# A nanobody against collagen alpha-1(XIV) chain-like protein

The target is a collagen alpha-1(XIV) chain-like protein from Euteleosteomorpha, possibly a single domain of it. The binder is a 119-residue nanobody.

Target sequence: MLSTEQIRWCLWAPLVLLALVSSFPSKAQGQVPAPRRLRFKVLSPSKLLASWKEPKGDFDSYLFLYNSIPGGQQREIIVSKSDTKVLITDYNPSKDYTVNVIAVSGSEQSRPLQGRHKG

Starting nanobody: QVKLEESGGGLVQAGRSLRLSCAASEHDYIILSMGWFRQAPGKERESVAVIRSFRGSTSYADSVKGRFTISRDNAKKTLYLQMNSLKPEDTAVYYCAAGRNLYGPFDSWGQGTQVTVSS

Computed backbone of the complex, before any changes:
């Protein structure tokens, strides 16, 4: 088993040659690993803490996006690779929030880690 | 599939300025890039200017650098193109576009607004 989880196809193939070819995936390059396990904690009537787990693999920083529902506007925060939390200080407890966390590397991005917090 | 509506086009003398606006509908999509494209009669549609969420980075076609400025107002859900020192060569239909990737293809397009620059 290779150390990367991107190479999950274990080599059970009945044909040795085909199994060896299947062992060399080409899809891991150029993809940025996504953040994991988005969580929310209300700290006060005006403050909502969002936190996540760091991606498994290399990346440069995060883009943190949030929007309050209904009628909210997309807000954007750039987050250092060393941080895994954002404090939303314009929190309104009567609104729901949609959050997306995206890991960025150069001109590439991960799939969004999306979550919703019901107020 | 955000709806985009351009405005601000018209007839203008060379050397003058116009500001184009693009209103985005209410949506629950994340928008990570927006841009202005143009198509002159008999020509291919070309990129004019792009603005991206990460770092607010902008890029411009060489032919418009220093004359055109792209900007975005998230509170108003509006994209702008300030076009200064207009030339007859800038005559085209201008299209607003939005995408869900920082650097990927655009997947929502406006109907276009005509800009005509007279000599």
């Amino acid at each position: 088993m290779l150390s990367t989880e991107q190479i999950r196809w274990c080599l059970w193939a009945p044909l040795v040659l085909l199994a060896l070819v299947s062992s060399f995936p080409s899809k891991a390059q150029g993809q940025v690993p996504a953040p994991r396990r988005l969580r929310f904690k209300v700290l006060s009537p005006s403050k909502l803490l969002a936190s996540w787990k760091e991606p498994k693999g290399d990346f440069d920083s995060y883009l943190f996006l949030y929007n309050s529902i209904p009628g909210g506007q997309q807000r954007e925060i750039i987050v250092s690779k060393s941080d895994t939390k954002v404090l939303i200080t314009d929190y309104n407890p009567s609104k729901d929030y949609t959050v997306n966390v995206i890991a960025v590397s150069g001109s590439e991005q991960s799939r969004p880690l999306q979550g919703r917090h019901k107020g | 599939q955000v709806k985009l509506e351009e405005s601000g086009g018209g007839l203008v003398q060379a050397g003058r300025s116009l500001r184009l606006s693009c209103a985005a509908s209410e949506h629950d999509y994340i928008i990570l890039s927006m841009g202005w494209f143009r198509q002159a009669p008999g020509k291919e549609r070309e990129s004019v200017a792009v603005i991206r969420s990460f770092r607010g980075s902008t890029s411009y076609a060489d032919s418009v650098k220093g004359r055109f400025t792209i900007s975005r107002d998230n509170a108003k859900k509006t994209l702008y193109l300030q076009m200064n020192s207009l030339k007859p060569e800038d005559t085209a239909v201008y299209y607003c576009a939005a995408g869900r990737n920082l650097y990927g293809p655009f997947d929502s397009w406006g109907q276009g607004t005509q800009v005509t620059v007279s000599s």

The site spans the target's strand residues S61, L63, L65, E76, I78, N100, I102 and V104, with loop residues Q29, G72 to Q74, G106 to Q109 and P112. Numbering is sequential along each chain and follows no antibody scheme.

All structures, and all judgements of whether an edit helps binding, are computed rather than measured. Each trial edits the parent, meaning the best design so far.

## The three CDRs on the target's strands

Trial 1 is L102->I in CDR3, where leucine packs against the target's Q109 and hydrogen-bonds to it through the backbone. The variant is predicted to gain affinity and becomes the parent. Isoleucine keeps the bond and reaches target L63, a nonpolar contact that may explain the gain. Binder N101 now rests on Q109, while binder L32 leaves target I102.

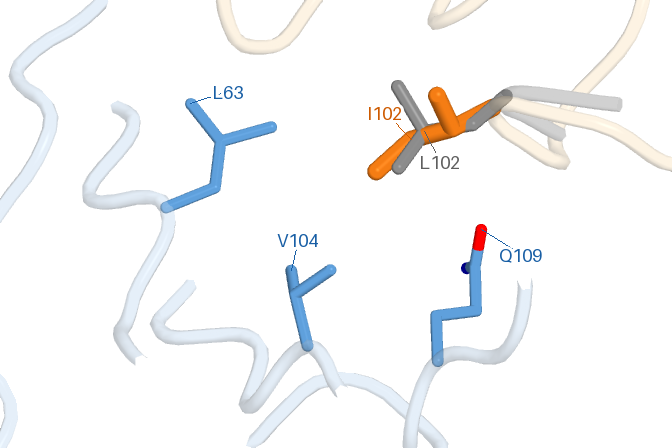
L102->I beside target L63, V104 and Q109, with the old side chain gray, the new one orange and target residues blue. The close-ups each come from a single predicted structure, whose polar contacts are dashed; the text counts only contacts that most of the models share.

Trial 2 is R55->G in CDR2, where arginine grazes target I78. The variant is seemingly a much weaker binder in the model. No reliable pose emerges. So faint a contact hardly explains this, though glycine may make the loop too flexible.

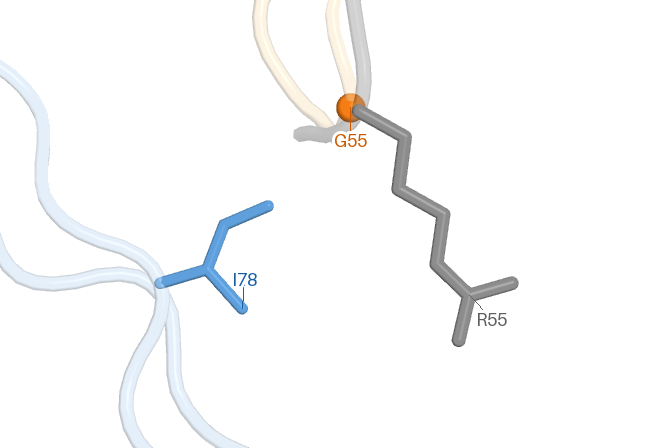
R55->G overlaid on the parent's pose, with target I78.

Trial 3 is I31->R in CDR1, whose backbone hydrogen-bonds to target Q74. The prediction: a far worse binder. The complex cannot be modelled with confidence. A backbone bond needs no particular side chain, so the trouble may be placing a charge near the target's nonpolar strand residues.

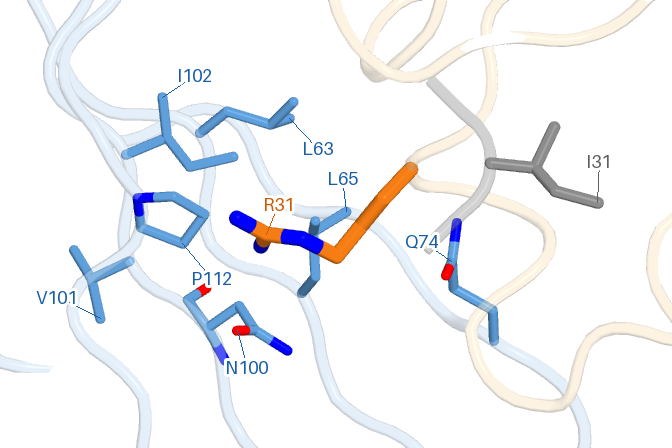
I31->R overlaid on the parent's pose, with target L63, L65, Q74, N100, V101, I102 and P112.

Trial 4 is L32->I in CDR1, where leucine lies against target L65. It is flagged as probably much looser than the parent in the model. Isoleucine only brushes target L63, L65, I102 and Q109, perhaps because branching next to the backbone fits poorly here. Binder N74 gains a hydrogen bond to target E76, and binder I102 replaces N101 against Q109.

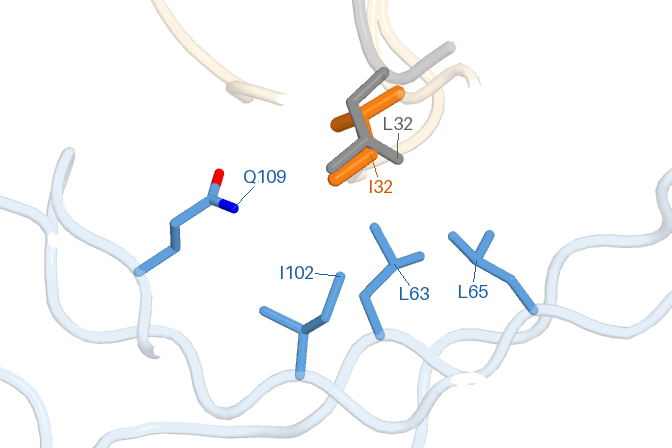
L32->I with target L63, L65, I102 and Q109.

Trial 5 is S53->W in CDR2, where serine hydrogen-bonds to target E76. The variant is predicted to lose a great deal of affinity. It has no dependable pose, plausibly because the large ring cannot fit where a small hydroxyl meets the carboxylate.

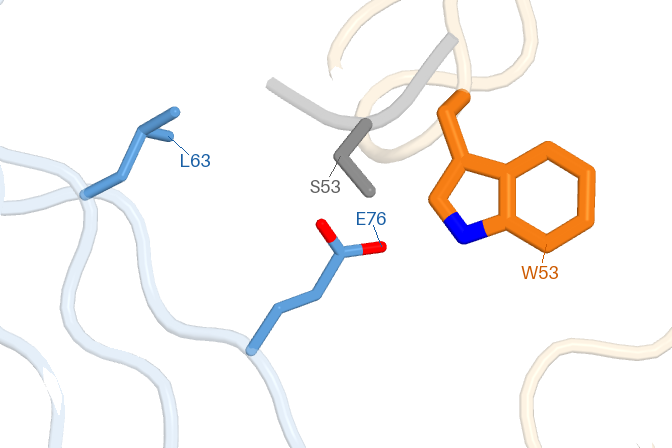
S53->W with target L63 and E76.

## CDR1 and CDR2 around the target's L65 and Q74

Trial 6 is I30->L in CDR1, where the parent's isoleucine contacts target N100. Modelled with the target, the variant is seemingly a stronger binder, and it becomes the parent. Leucine covers target L65 and P112 as well as N100, suggesting a better fit to this largely nonpolar patch. Binder L32 regains target I102, and binder N74 bonds to the backbone of target Q74.

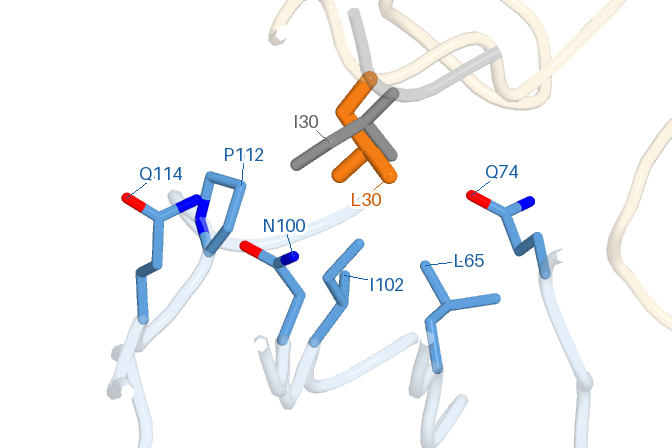
I30->L with target L65, Q74, N100, I102, P112 and Q114.

Trial 7 is S53->H, replacing the serine bonded to target E76. The expected result: a worse binder. Histidine hydrogen-bonds to both Q74 and E76 of the target, but binder R72 loses its salt bridge to E76 and R55 leaves target I78. The extra bond apparently does not pay for disturbing its neighbours.

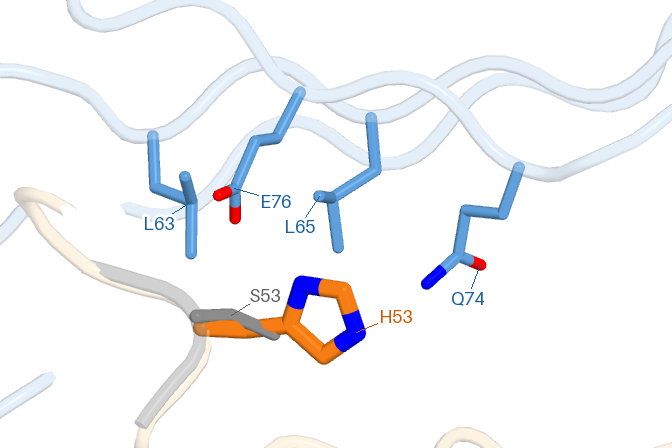
S53->H with target L63, L65, Q74 and E76.

Trial 8 is I31->D, at a residue now only lightly touching target Q74. The prediction flags it as probably far looser than the parent. No convincing pose is found. With both charges faring badly, position 31 may need a nonpolar side chain, although its contacts do not show why.

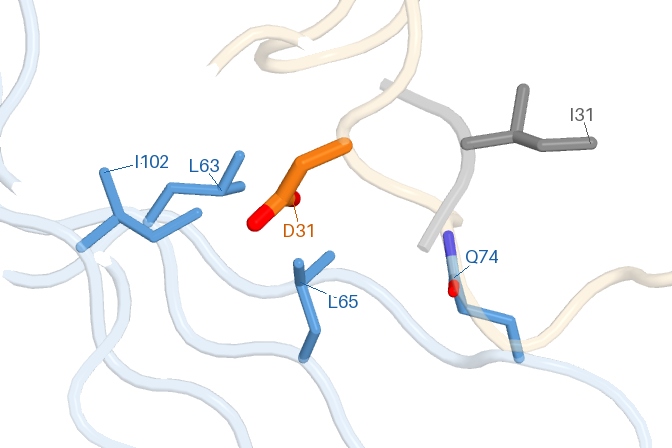
I31->D overlaid on the parent's pose, with target L63, L65, Q74 and I102.

## CDR3 and CDR1 near the target's G106 to Q109 loop

Trial 9 is Y103->L in CDR3, where tyrosine rests on target S107. The variant is predicted to lose much of its affinity. Leucine still meets S107, but binder I102 shifts from target L63 to V104. New contacts, binder L32 on target L65 and a backbone bond from binder R100 to Q109, do not compensate. A broad ring may be needed to seat CDR3.

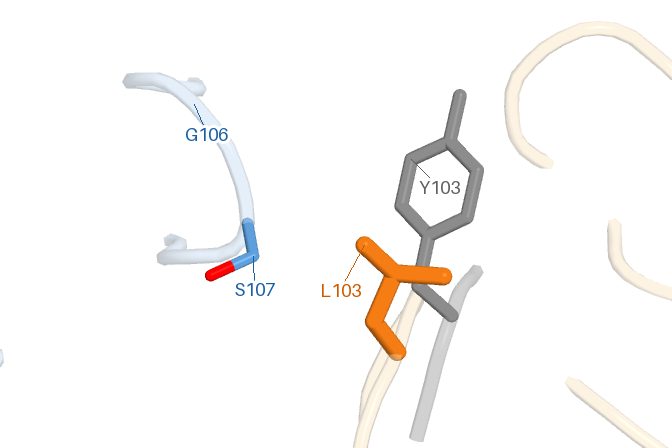
Y103->L with target G106 and S107.

Trial 10 is Y103->Q, replacing the same tyrosine on target S107. In the modelled complex it is seemingly a much weaker binder. Glutamine packs against S107 and hydrogen-bonds to it, yet binder I102 again leaves target L63, now for V104 and S107. The ring appears to matter more than a polar bond.

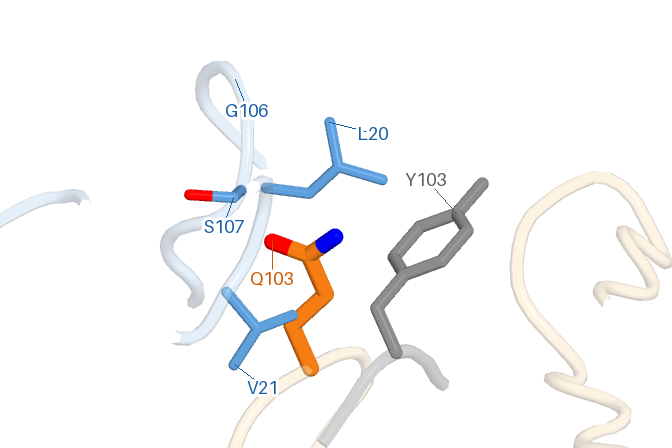
Y103->Q with target L20, V21, G106 and S107.

Trial 11 repeats L32->I in the present parent, where leucine sits on target I102. The computed outcome: a worse binder. Isoleucine moves to target L65, while binder I31 gains a backbone bond to target Q74 and S53 packs against E76. The penalty is milder than before, but leucine's shape seems preferable in both backgrounds.

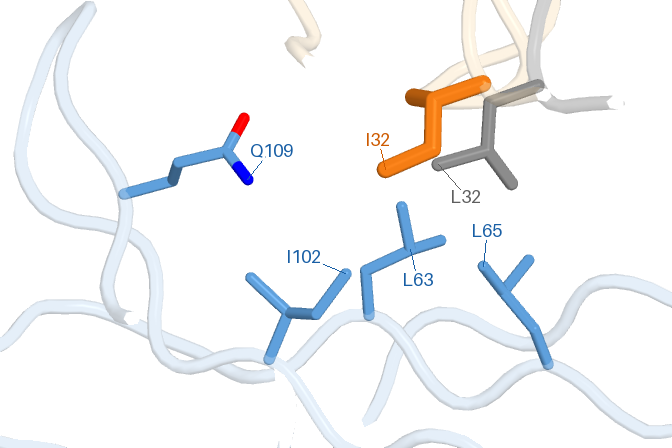
L32->I with target L63, L65, I102 and Q109.

Trial 12 is N101->S in CDR3, where asparagine skims target Q109. It is flagged as probably indistinguishable from the parent in predicted binding, and is not carried forward. Serine touches Q109 just as lightly, and binder L32 adds a contact with target L65. This peripheral position likely accepts either small polar residue.

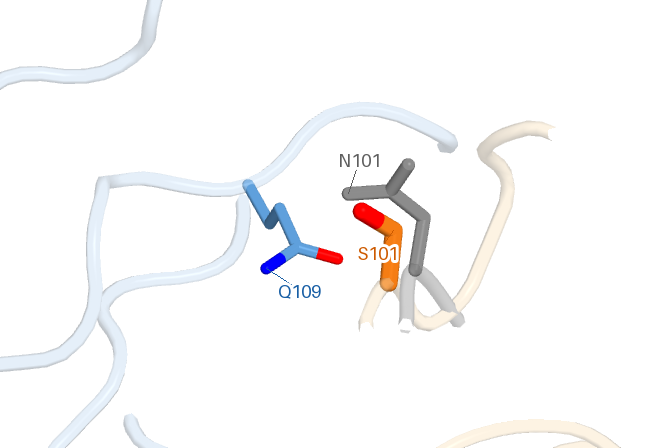
N101->S with target Q109.

## CDR2 at the target's E76 and CDR3 along the strand edge

Trial 13 is S53->P, removing the hydroxyl bonded to target E76. The variant is predicted to lose affinity heavily. Proline lies against E76 but cannot donate a hydrogen bond, which probably contributes. In the framework, N74 gains packing on target Q74 and A75 loses its backbone bond to target Q73.

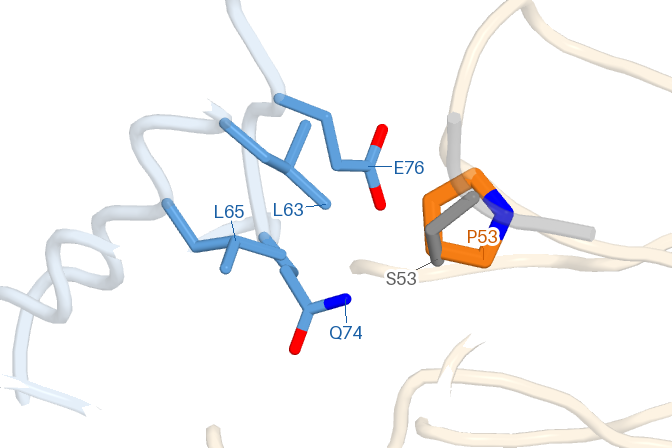
S53->P with target L63, L65, Q74 and E76.

Trial 14 is I102->S in the binder, where isoleucine contacts target L63 and Q109 and holds the backbone bond to Q109. The modelled variant is seemingly a far weaker binder. Its placement is uncertain, and serine is presumably too small and polar to cover L63.

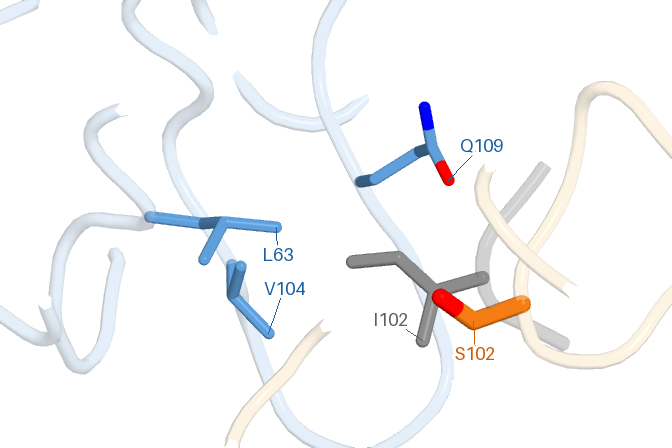
Binder I102->S overlaid on the parent's pose, with target L63, V104 and Q109.

Trial 15 is I102->V, shortening that same side chain on target L63 and Q109 by one carbon. The prediction: a much worse binder. The backbone bond survives, but both packing contacts go, as does the salt bridge from binder R72 to target E76. Valine seems to lack the reach.

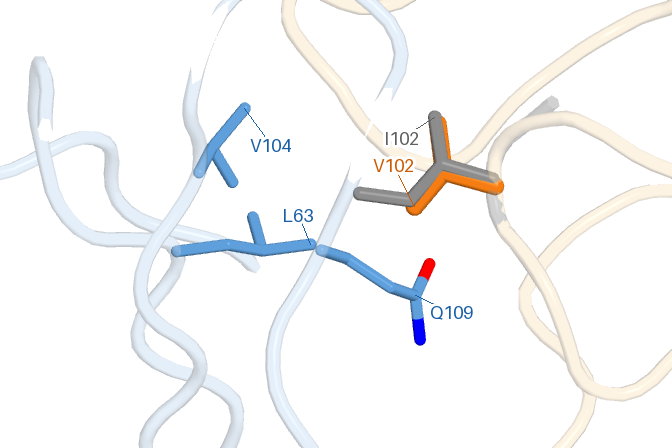
Binder I102->V with target L63, V104 and Q109.

Trial 16 is S53->G, deleting the side chain that bonds to target E76. The calculation flags it as probably much looser than the parent. No trustworthy pose results. Smallness alone is evidently not enough, and the position likely needs a hydrogen-bond donor that is also compact.

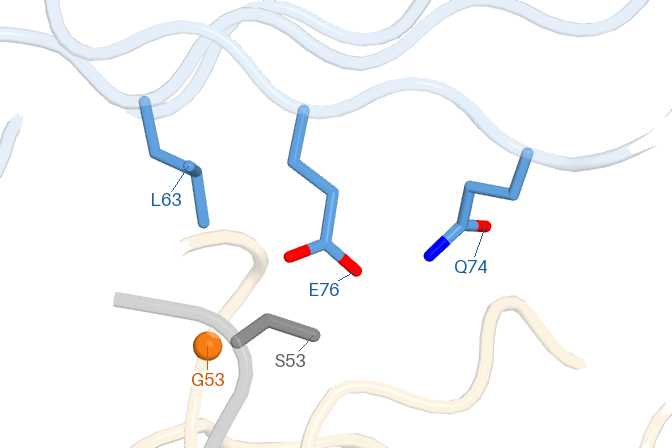
S53->G overlaid on the parent's pose, with target L63, Q74 and E76.

Trial 17 is R100->H in CDR3, where arginine makes marginal contact with target Q109. The variant is predicted to lose affinity. Histidine's contact is equally marginal and nothing else changes, so the contacts leave this result unexplained.

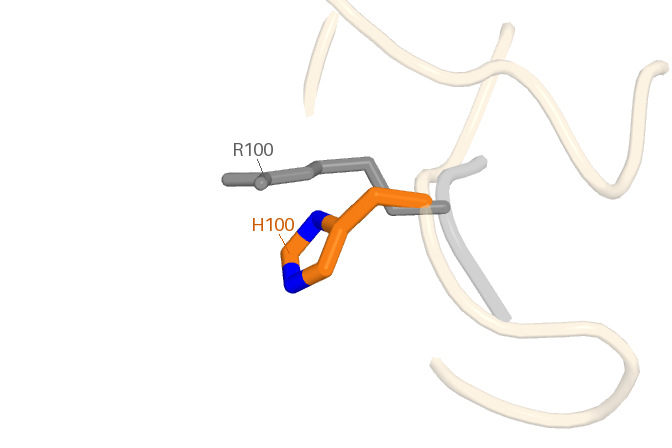
R100->H, with no target residue close enough to draw.

Trial 18 is Y103->W, replacing the tyrosine that lies on target S107. Modelled in complex, the variant is seemingly a stronger binder, and it is kept. Tryptophan spreads over target V104, S107 and E108. This fits the idea that the loop rewards a wide aromatic surface, which leucine and glutamine lack.

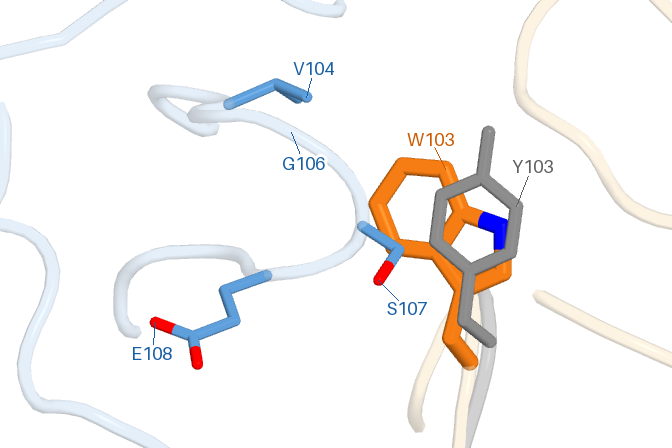
Y103->W with target V104, G106, S107 and E108.

## The whole interface

The best design carries I30->L/L102->I/Y103->W. It is predicted to bind far better than the starting nanobody, and its interface is modelled with confidence.

Final nanobody: QVKLEESGGGLVQAGRSLRLSCAASEHDYLILSMGWFRQAPGKERESVAVIRSFRGSTSYADSVKGRFTISRDNAKKTLYLQMNSLKPEDTAVYYCAAGRNIWGPFDSWGQGTQVTVSS

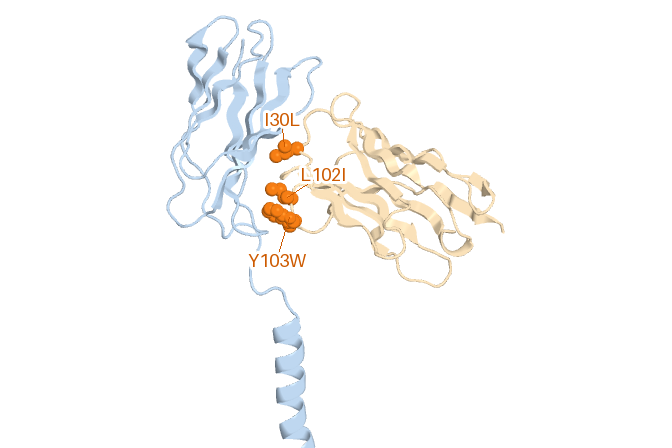
The final complex, with the target pale blue, the binder pale orange and the side chains that differ from the start as orange spheres.

The predictions favor well-fitted nonpolar side chains across the target's strands. Binder position 30 suits leucine, covering target L65, N100 and P112, and position 32 suits leucine on target I102. Binder position 102 does best with isoleucine, reaching target L63 while its backbone bonds to Q109. Position 103 favors a large aromatic over target V104, S107 and E108. Binder F54, never edited, covers target L63, I78 and V104.

On the polar side, the predictions favor serine at binder position 53, sharing target E76 with the salt bridge from framework R72. They also favor keeping binder I31, R55 and R100, despite their sparse contacts, while position 101 tolerates serine. They disfavor charge at 31, isoleucine at 32, bulk, proline or glycine at 53, shorter side chains at 102 and loss of the ring at 103. An added hydrogen bond is not expected to help when it comes at the cost of neighbouring contacts.